The binder covers a mostly helical surface of the EthD domain-containing protein from Elsinoe australis, together with the strands beside it. The binder is a nanobody, numbered sequentially along its chain. All structures and binding outcomes here are computed, not measured.

Target: MSDGKFSIQVLYPASAAPTFNMDYYINVHVKKATDAFKDAGILSCIVSQLDPSSGYCVSTMMIFESKEAVEKNMSGPVAEELRNDVPNFSSEEPISLAGGVVSML

Starting binder: QVQLQESGGGLVQAGGSLRLSCAASGRGFSKYVMGWFRQAPGKEREFVATVDSNGGIIVYADFVKGRFTLSRDNAKNMVYLQMNSLKPEDTAVYYCGAAFFWFLPDSPKLYAYWGQGTQVTVSS

The predicted pose of the binder on its target:
Amino acid sequence: MSDGKFSIQVLYPASAAPTFNMDYYINVHVKKATDAFKDAGILSCIVSQLDPSSGYCVSTMMIFESKEAVEKNMSGPVAEELRNDVPNFSSEEPISLAGGVVSML
Amino acid sequence: QVQLQESGGGLVQAGGSLRLSCAASGRGFSKYVMGWFRQAPGKEREFVATVDSNGGIIVYADFVKGRFTLSRDNAKNMVYLQMNSLKPEDTAVYYCGAAFFWFLPDSPKLYAYWGQGTQVTVSS
């Protein structure tokens, strides 16, 4: 049973790859996000470096305990800081996908 | 932060048209997701339409059925909702909202900033 968990996937276009700062992304940006959300319903965060032939170079998958946790955390002041931080590591804006988790193994 | 002001509401007969505008002031309009919601008396705010920060993706509520067209002009810090073929059930206060991310664009809880609303009244 999904039990109401909710996933977010953030994808950075392949065109961002030449200058994407992965060390900053992981150690500053993602760390800031996971530190802020760890007591607010984030369950996991996986960063993958993708083959750019897919059209994207970096994927971040987050699982939250509920849709409500996403709504609360992504409308607050830390979320605005994270939104504004993108130019520090990526030349391109990411796209976002979201949905209810239907199965986890 | 951004401040939002809606305009263009009014009284119109069924079948008529109105164009709503949302003017944004403050910093960063071009980075926000922008949406229109509406609220009839005694009801919760209802999703109408939303557009991503660069205008590339637009989502409409099912009840719109091609009658409304959402657009944004990042150079003028404006969002527009063209409303055609209006029906009495479209009567509501219409609100413009701004969100930081395109995660749940139809959820009012994702929107951090709101305008004061503009009344649309459709007579039968």

At the start, CDR3 supplies most of the contacts. Its Phe100 and Phe101 lie against the target's helical stretch from Met74 to Arg83, while Phe103 and Leu104 reach the strands. The target's Glu71 accepts a hydrogen bond from binder Ser107, and its Glu80 accepts them from Tyr113 and CDR1's Tyr32. Each mutant is compared with the parent sequence, meaning the best design so far.

## Mutant 1: Ser107 to Tyr

The model suggests that Ser107 to Tyr, in CDR3, lowers affinity. Tyrosine keeps serine's hydrogen bond to the target's Glu71 and adds packing against Glu71 and Lys67. The extra contact does not explain the loss, though a bulky ring may be awkward between these charged side chains.

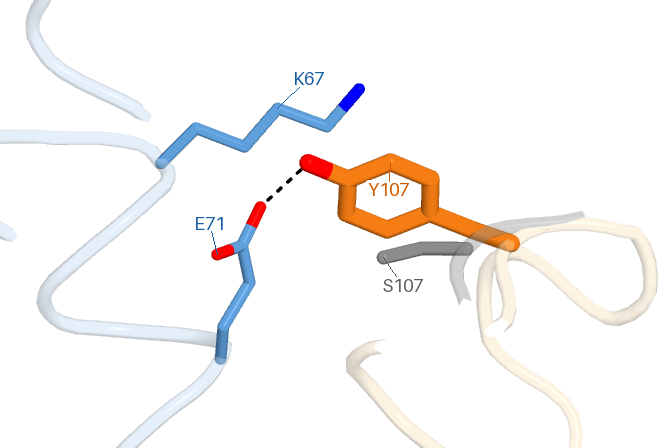
Ser107 to Tyr beside target Lys67 and Glu71, with the old side chain gray, the new one orange and target residues blue. These views use one predicted model apiece and draw its polar contacts as dashes; the discussion ignores those that don't recur across predictions.

## Mutant 2: Phe101 to Val

The binder bearing Phe101 to Val, in CDR3, is predicted to engage the target far less tightly than the parent sequence. Phenylalanine rests against the target's Met74, Ala79, Leu82 and Arg83, whereas the mutant cannot be placed reliably. A short, branched side chain probably cannot span that patch.

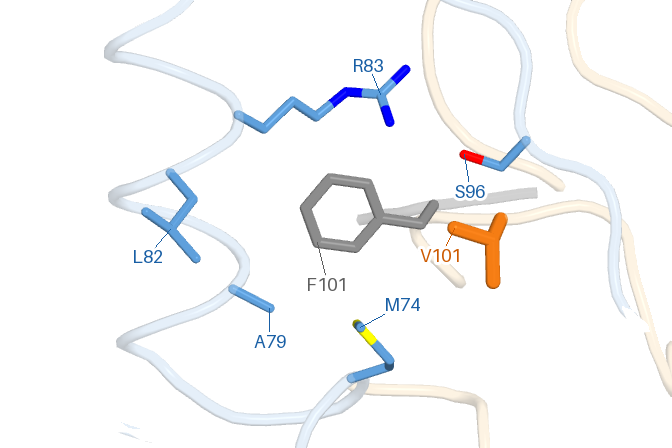
Phe101 to Val with target Met74, Ala79, Leu82, Arg83 and Ser96.

## Mutant 3: Ile58 to Thr

Introduced into CDR2, Ile58 to Thr has essentially no effect on predicted binding. Neither residue makes lasting contact with the target, which plausibly explains why a more polar side chain is tolerated. The parent sequence keeps isoleucine.

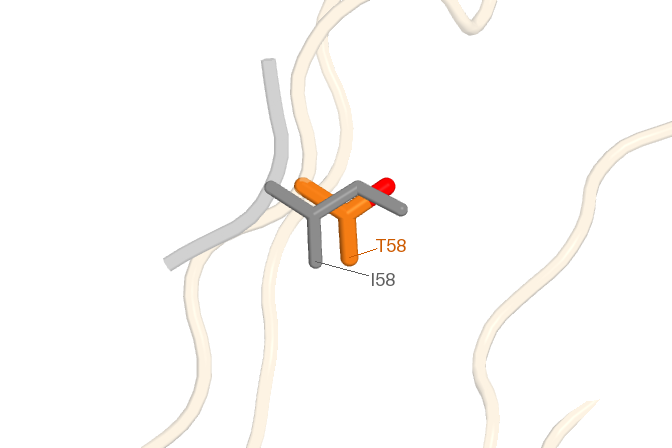
Ile58 to Thr, with no target residue near enough to draw.

## Mutant 4: Phe101 to Leu

The computed effect of Phe101 to Leu on binding is strongly detrimental. As with valine, no dependable bound arrangement emerges. Leucine is longer and still hydrophobic, so the target's patch from Met74 to Arg83 seems to need the broad, flat face of a ring.

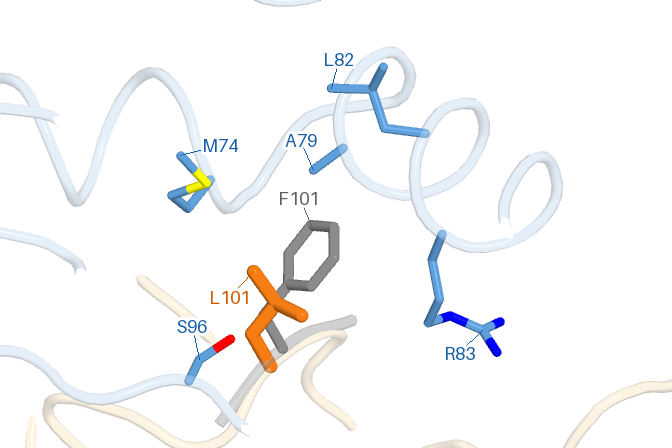
Phe101 to Leu with target Met74, Ala79, Leu82, Arg83 and Ser96.

## Mutant 5: Gly56 to Arg and Phe103 to Ile

With Gly56 to Arg in CDR2 and Phe103 to Ile in CDR3, affinity is estimated to be higher than that of the parent sequence. Position 56 has no stable target contact before or after. Ile103 keeps the target's Ile8, Met74 and Ser96 but gives up Val10, and binder Tyr32 gains packing on the target's Arg83. Isoleucine may fit more comfortably, but the two contributions cannot be separated. Both mutations are carried forward.

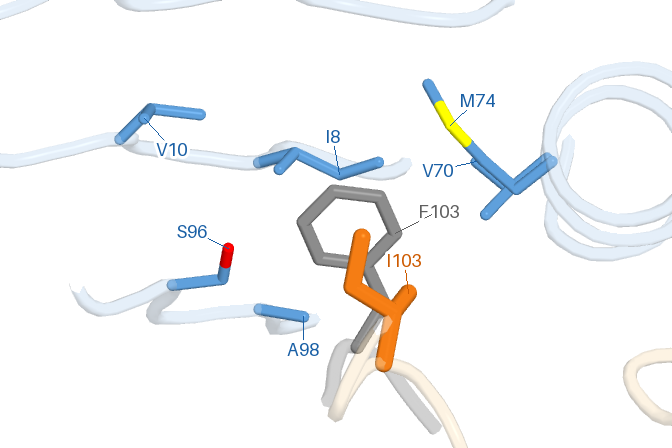
Phe103 to Ile with target Ile8, Val10, Val70, Met74, Ser96 and Ala98.

## Mutant 6: Phe100 to His and Ile103 to Val

Adding Phe100 to His and Ile103 to Val, both in CDR3, should make binding much weaker. His100 keeps the target's Ser75, Ala79 and Glu80 but loses Arg83. Val103 retains only Ile8, letting go of Met74 and Ser96. Binder Tyr113 also stops packing on Glu80. Both mutations reduce nonpolar surface, and either or both could be responsible.

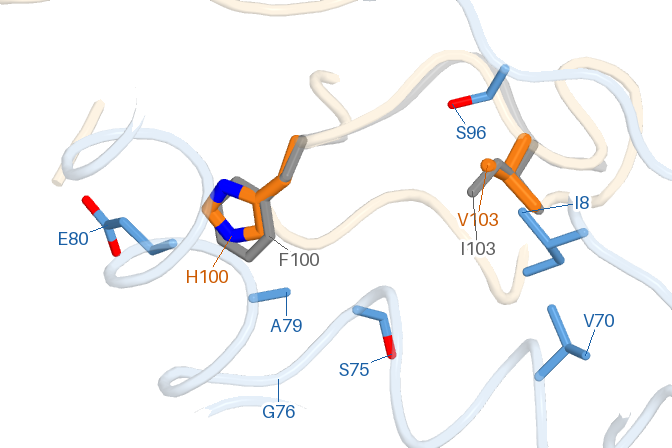
Phe100 to His and Ile103 to Val with target Ile8, Val70, Ser75, Gly76, Ala79, Glu80 and Ser96.

## Mutant 7: Leu110 to Ile

Leu110 to Ile, in CDR3, raises the modelled affinity. Leucine touches the target's Glu71 and Met74, while isoleucine here touches only Glu71. Elsewhere, binder Phe101 picks up the target's Leu82 and Tyr32 loses Arg83. Branching nearer the backbone may seat the loop better, although the contacts give no clear reason. Ile110 joins the parent sequence.

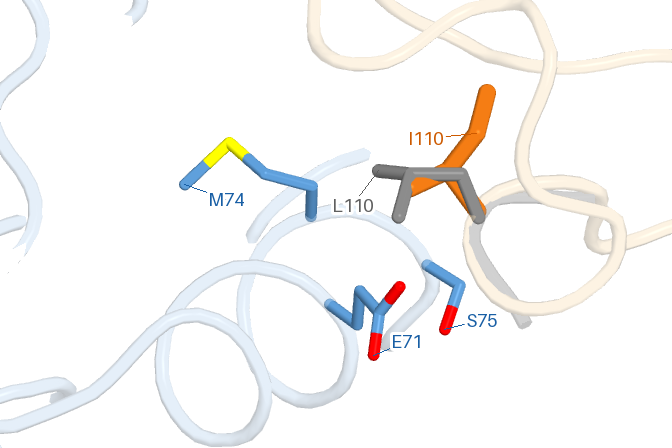
Leu110 to Ile with target Glu71, Met74 and Ser75.

## Mutant 8: Ser53 to Gly

The binder bearing Ser53 to Gly, in CDR2, is expected to engage the target more tightly. Neither residue holds a contact with the target, but binder Tyr32 gains packing on the target's Glu80 and Arg83 and a hydrogen bond to Asn84. Removing the side chain may give CDR1 room to settle. Gly53 is carried forward.

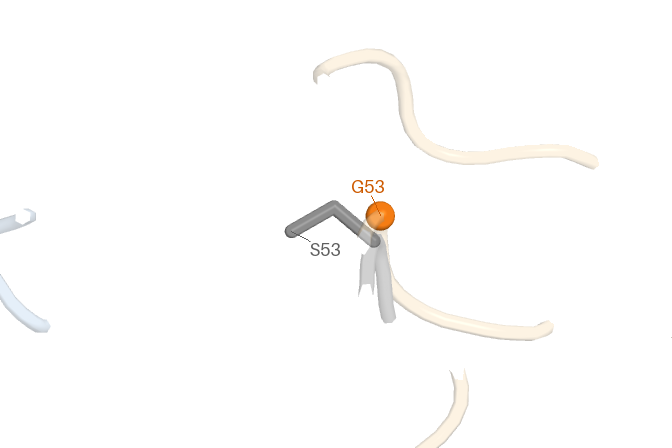
Ser53 to Gly, with no target residue close enough to show.

## Mutant 9: Ser107 to Ala

In this binder, Ser107 to Ala impairs predicted binding. Alanine still touches the target's Glu71 but has no hydroxyl to bond with it, and binder Tyr32 loses its hold on Glu80 and Arg83. Taken with the tyrosine result, this suggests that position 107 needs both small size and a hydrogen-bond donor.

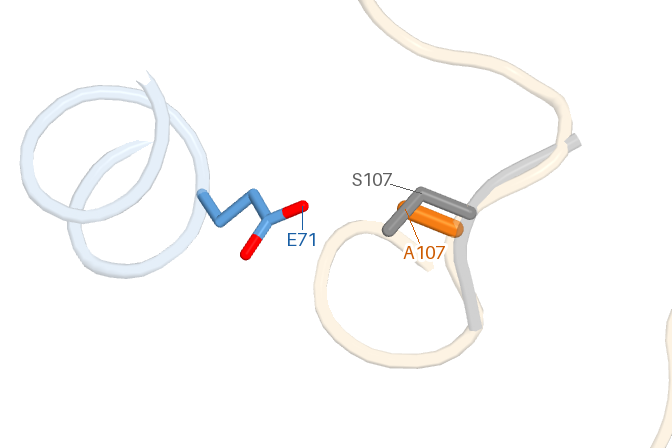
Ser107 to Ala beside target Glu71.

## Mutant 10: Phe100 to Asp and Tyr111 to Ser

The modelled effect of Phe100 to Asp with Tyr111 to Ser, both in CDR3, is severely detrimental. The mutant has no trustworthy placement on the target. Aspartate would replace a ring covering the target's Ser75, Ala79, Glu80 and Arg83 with a negative charge near Glu80. Tyr111 only grazes the target's Ser75 but might support the loop, so the blame cannot be assigned.

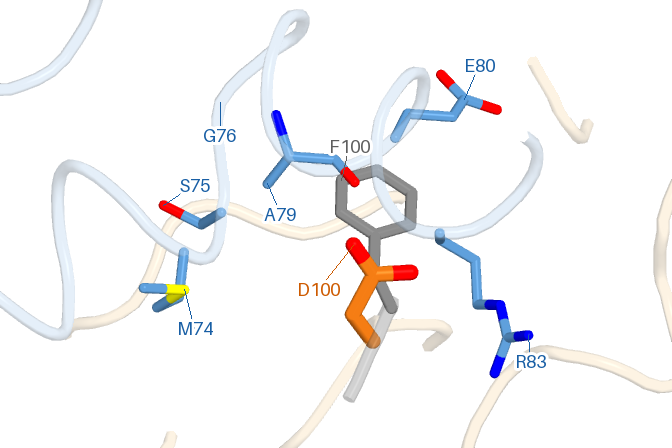
Phe100 to Asp, laid onto the earlier design's pose, with target Met74, Ser75, Gly76, Ala79, Glu80 and Arg83.

## Mutant 11: Ala112 to Leu

With Ala112 to Leu in CDR3, affinity is estimated to be far below that of the parent sequence. Both residues touch the target's Ser75, so the added bulk finds no new partner. Meanwhile, binder Tyr32 loses its contacts with the target's Glu80 and Arg83. Leucine probably crowds a close approach to the helix and shifts the binder.

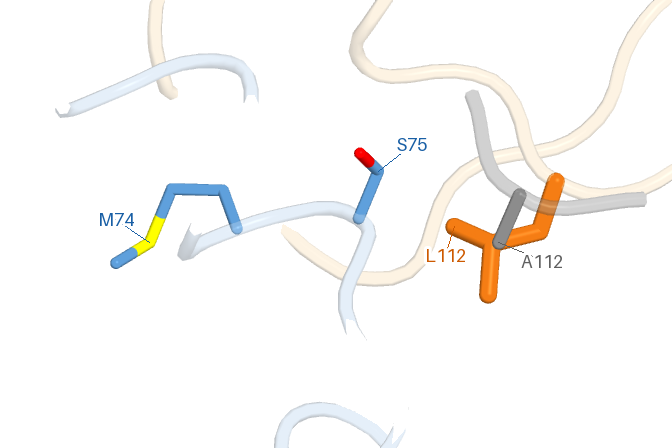
Ala112 to Leu with target Met74 and Ser75.

## Mutant 12: Tyr32 to Leu

Adding Tyr32 to Leu, in CDR1, should weaken binding. Tyrosine hydrogen-bonds to the target's Glu80 and Asn84 and lies against Glu80 and Arg83, whereas leucine makes no persistent contact. The backbones of binder Lys31 and Phe100 gain hydrogen bonds to Arg83, but these apparently cannot replace the ring and its hydroxyl.

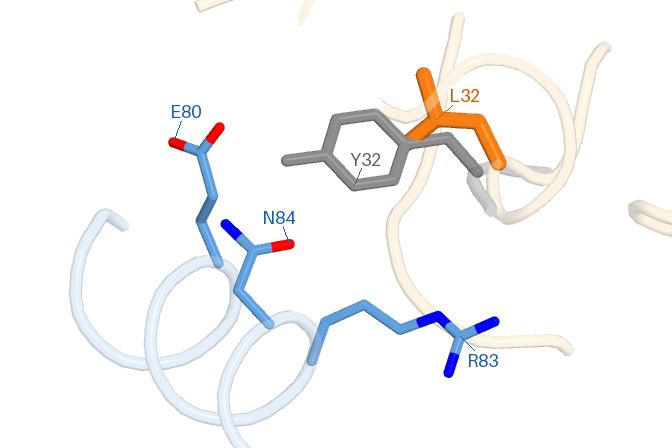
Tyr32 to Leu with target Glu80, Arg83 and Asn84.

## Mutant 13: Ile103 to Phe and Leu104 to Phe

The model suggests that Ile103 to Phe with Leu104 to Phe, in CDR3, leaves affinity much lower. Phe103 adds the target's Leu97 and Ala98 to isoleucine's contacts. Phe104 keeps Phe6 and Lys67 and adds Val70, Glu71 and Ala98. However, binder Tyr32 loses its packing on Glu80 and its bond to Asn84. The starting binder accommodates Phe103, so the trouble may be Phe104 or the crowding of adjacent rings.

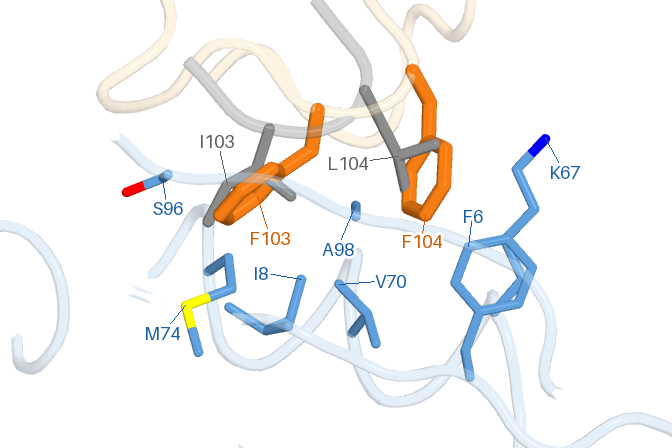
Ile103 to Phe and Leu104 to Phe with target Phe6, Ile8, Lys67, Val70, Met74, Ser96 and Ala98.

## Mutant 14: Ile103 to Leu and Ser107 to Thr

The binder bearing Ile103 to Leu and Ser107 to Thr is predicted to bind less tightly than the parent sequence. Leu103 keeps isoleucine's contacts and adds the target's Ala98. Thr107 touches the target's Glu71 without bonding to it, perhaps because its methyl group misdirects the hydroxyl. Binder Tyr32 and Phe101 also lose contacts. Neither mutation is tested alone.

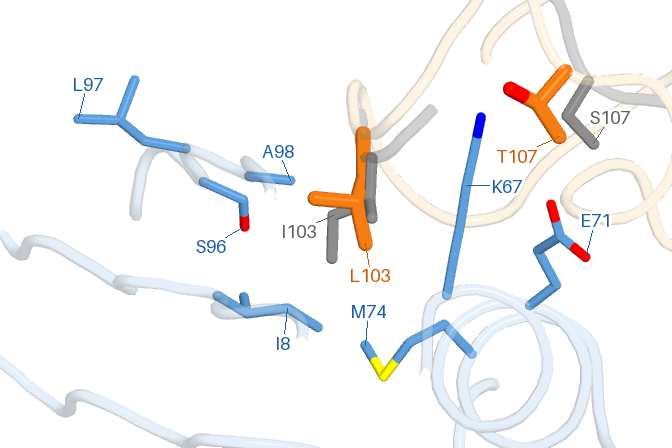
Ile103 to Leu and Ser107 to Thr with target Ile8, Lys67, Glu71, Met74, Ser96, Leu97 and Ala98.

## Mutant 15: Ile110 to Leu

Ile110 to Leu, which restores the starting residue, impairs computed binding. In this comparison, both side chains touch the target's Glu71 and Met74. The differences lie elsewhere: binder Phe101 loses the target's Leu82, and Tyr32 loses its packing on Glu80 and its bond to Asn84. This agrees with mutant 7 and suggests that isoleucine helps position other interface residues.

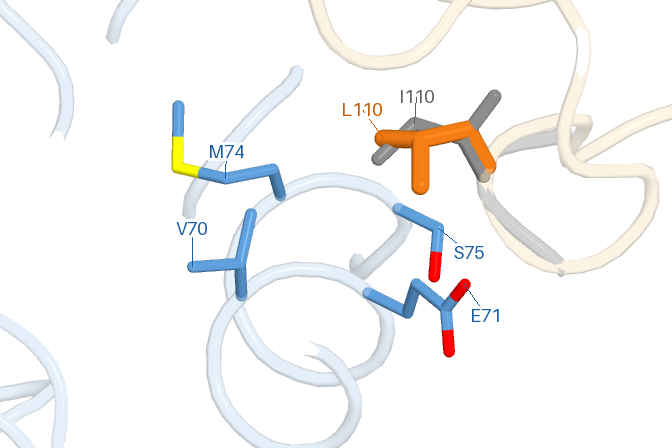
Ile110 to Leu with target Val70, Glu71, Met74 and Ser75.

## Mutant 16: Tyr113 to His

The predicted effect of Tyr113 to His, in CDR3, is detrimental. Tyrosine both touches and hydrogen-bonds to the target's Glu80, while the shorter histidine appears not to reach it. Binder Tyr32 also loses Glu80 and Asn84, so the two tyrosines may support each other around this carboxylate.

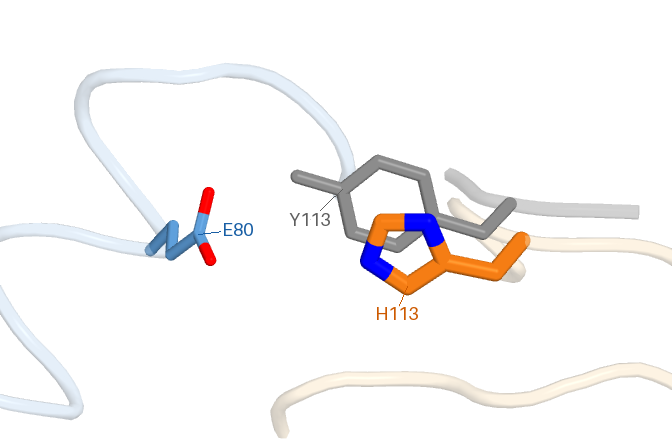
Tyr113 to His beside target Glu80.

## Mutant 17: Phe101 to Tyr

With Phe101 to Tyr, estimated affinity is close to that of the parent sequence. The ring still covers the target's Met74, Ala79 and Arg83, and tyrosine adds hydrogen bonds to the backbone of Ala79 and Arg83. Contact with Leu82 goes, as do binder Tyr32's packing on Glu80 and bond to Asn84. Gains and losses seem to cancel, and Phe101 stays.

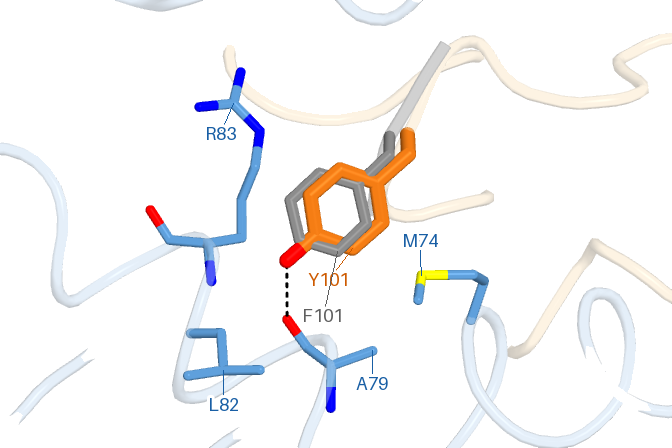
Phe101 to Tyr with target Met74, Ala79, Leu82 and Arg83.

## The resulting design

The best design is mutant 8, which carries Ser53 to Gly, Gly56 to Arg, Phe103 to Ile and Leu110 to Ile. It is predicted to bind far better than the starting binder. Its confidently modelled interface also includes a salt bridge from binder Lys31 to the target's Glu93.

Final binder: QVQLQESGGGLVQAGGSLRLSCAASGRGFSKYVMGWFRQAPGKEREFVATVDGNGRIIVYADFVKGRFTLSRDNAKNMVYLQMNSLKPEDTAVYYCGAAFFWILPDSPKIYAYWGQGTQVTVSS

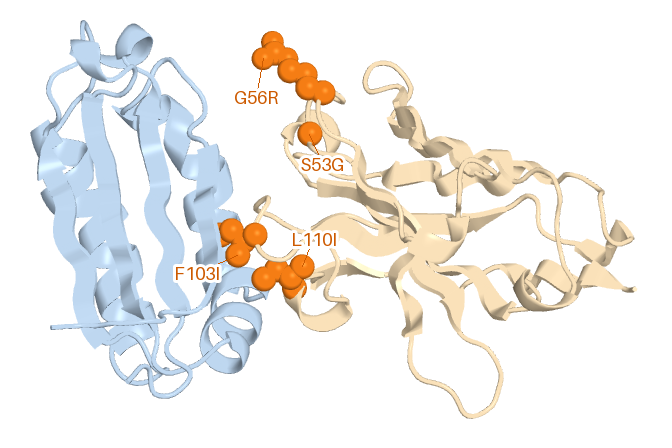
The whole final complex, with the target pale blue, the binder pale orange and the side chains that differ from the start as orange spheres.

## What this target wants

The predictions favor an aromatic ring, phenylalanine or tyrosine, at binder position 101, against the target's Met74, Ala79 and Arg83. They support keeping Phe100 alongside it and medium-sized aliphatic residues, Ile103 and Leu104, toward the target's Ile8 and Phe6, although that evidence comes only from paired mutations. At binder position 110, isoleucine is preferred to leucine.

The favored polar contacts run from binder Tyr32 and Tyr113 to the target's Glu80, from Tyr32 to Asn84, and from the small Ser107 to Glu71. Away from the interface, Gly53 appears to help by letting Tyr32 settle.

The predictions argue against valine or leucine at binder position 101, bulk at 107 or 112, adjacent rings at 103 and 104, and giving up the hydrogen bonds to the target's glutamates. Extra local contacts are a poor guide on this surface, since they often come with Tyr32 loosening its hold and with weaker predicted binding.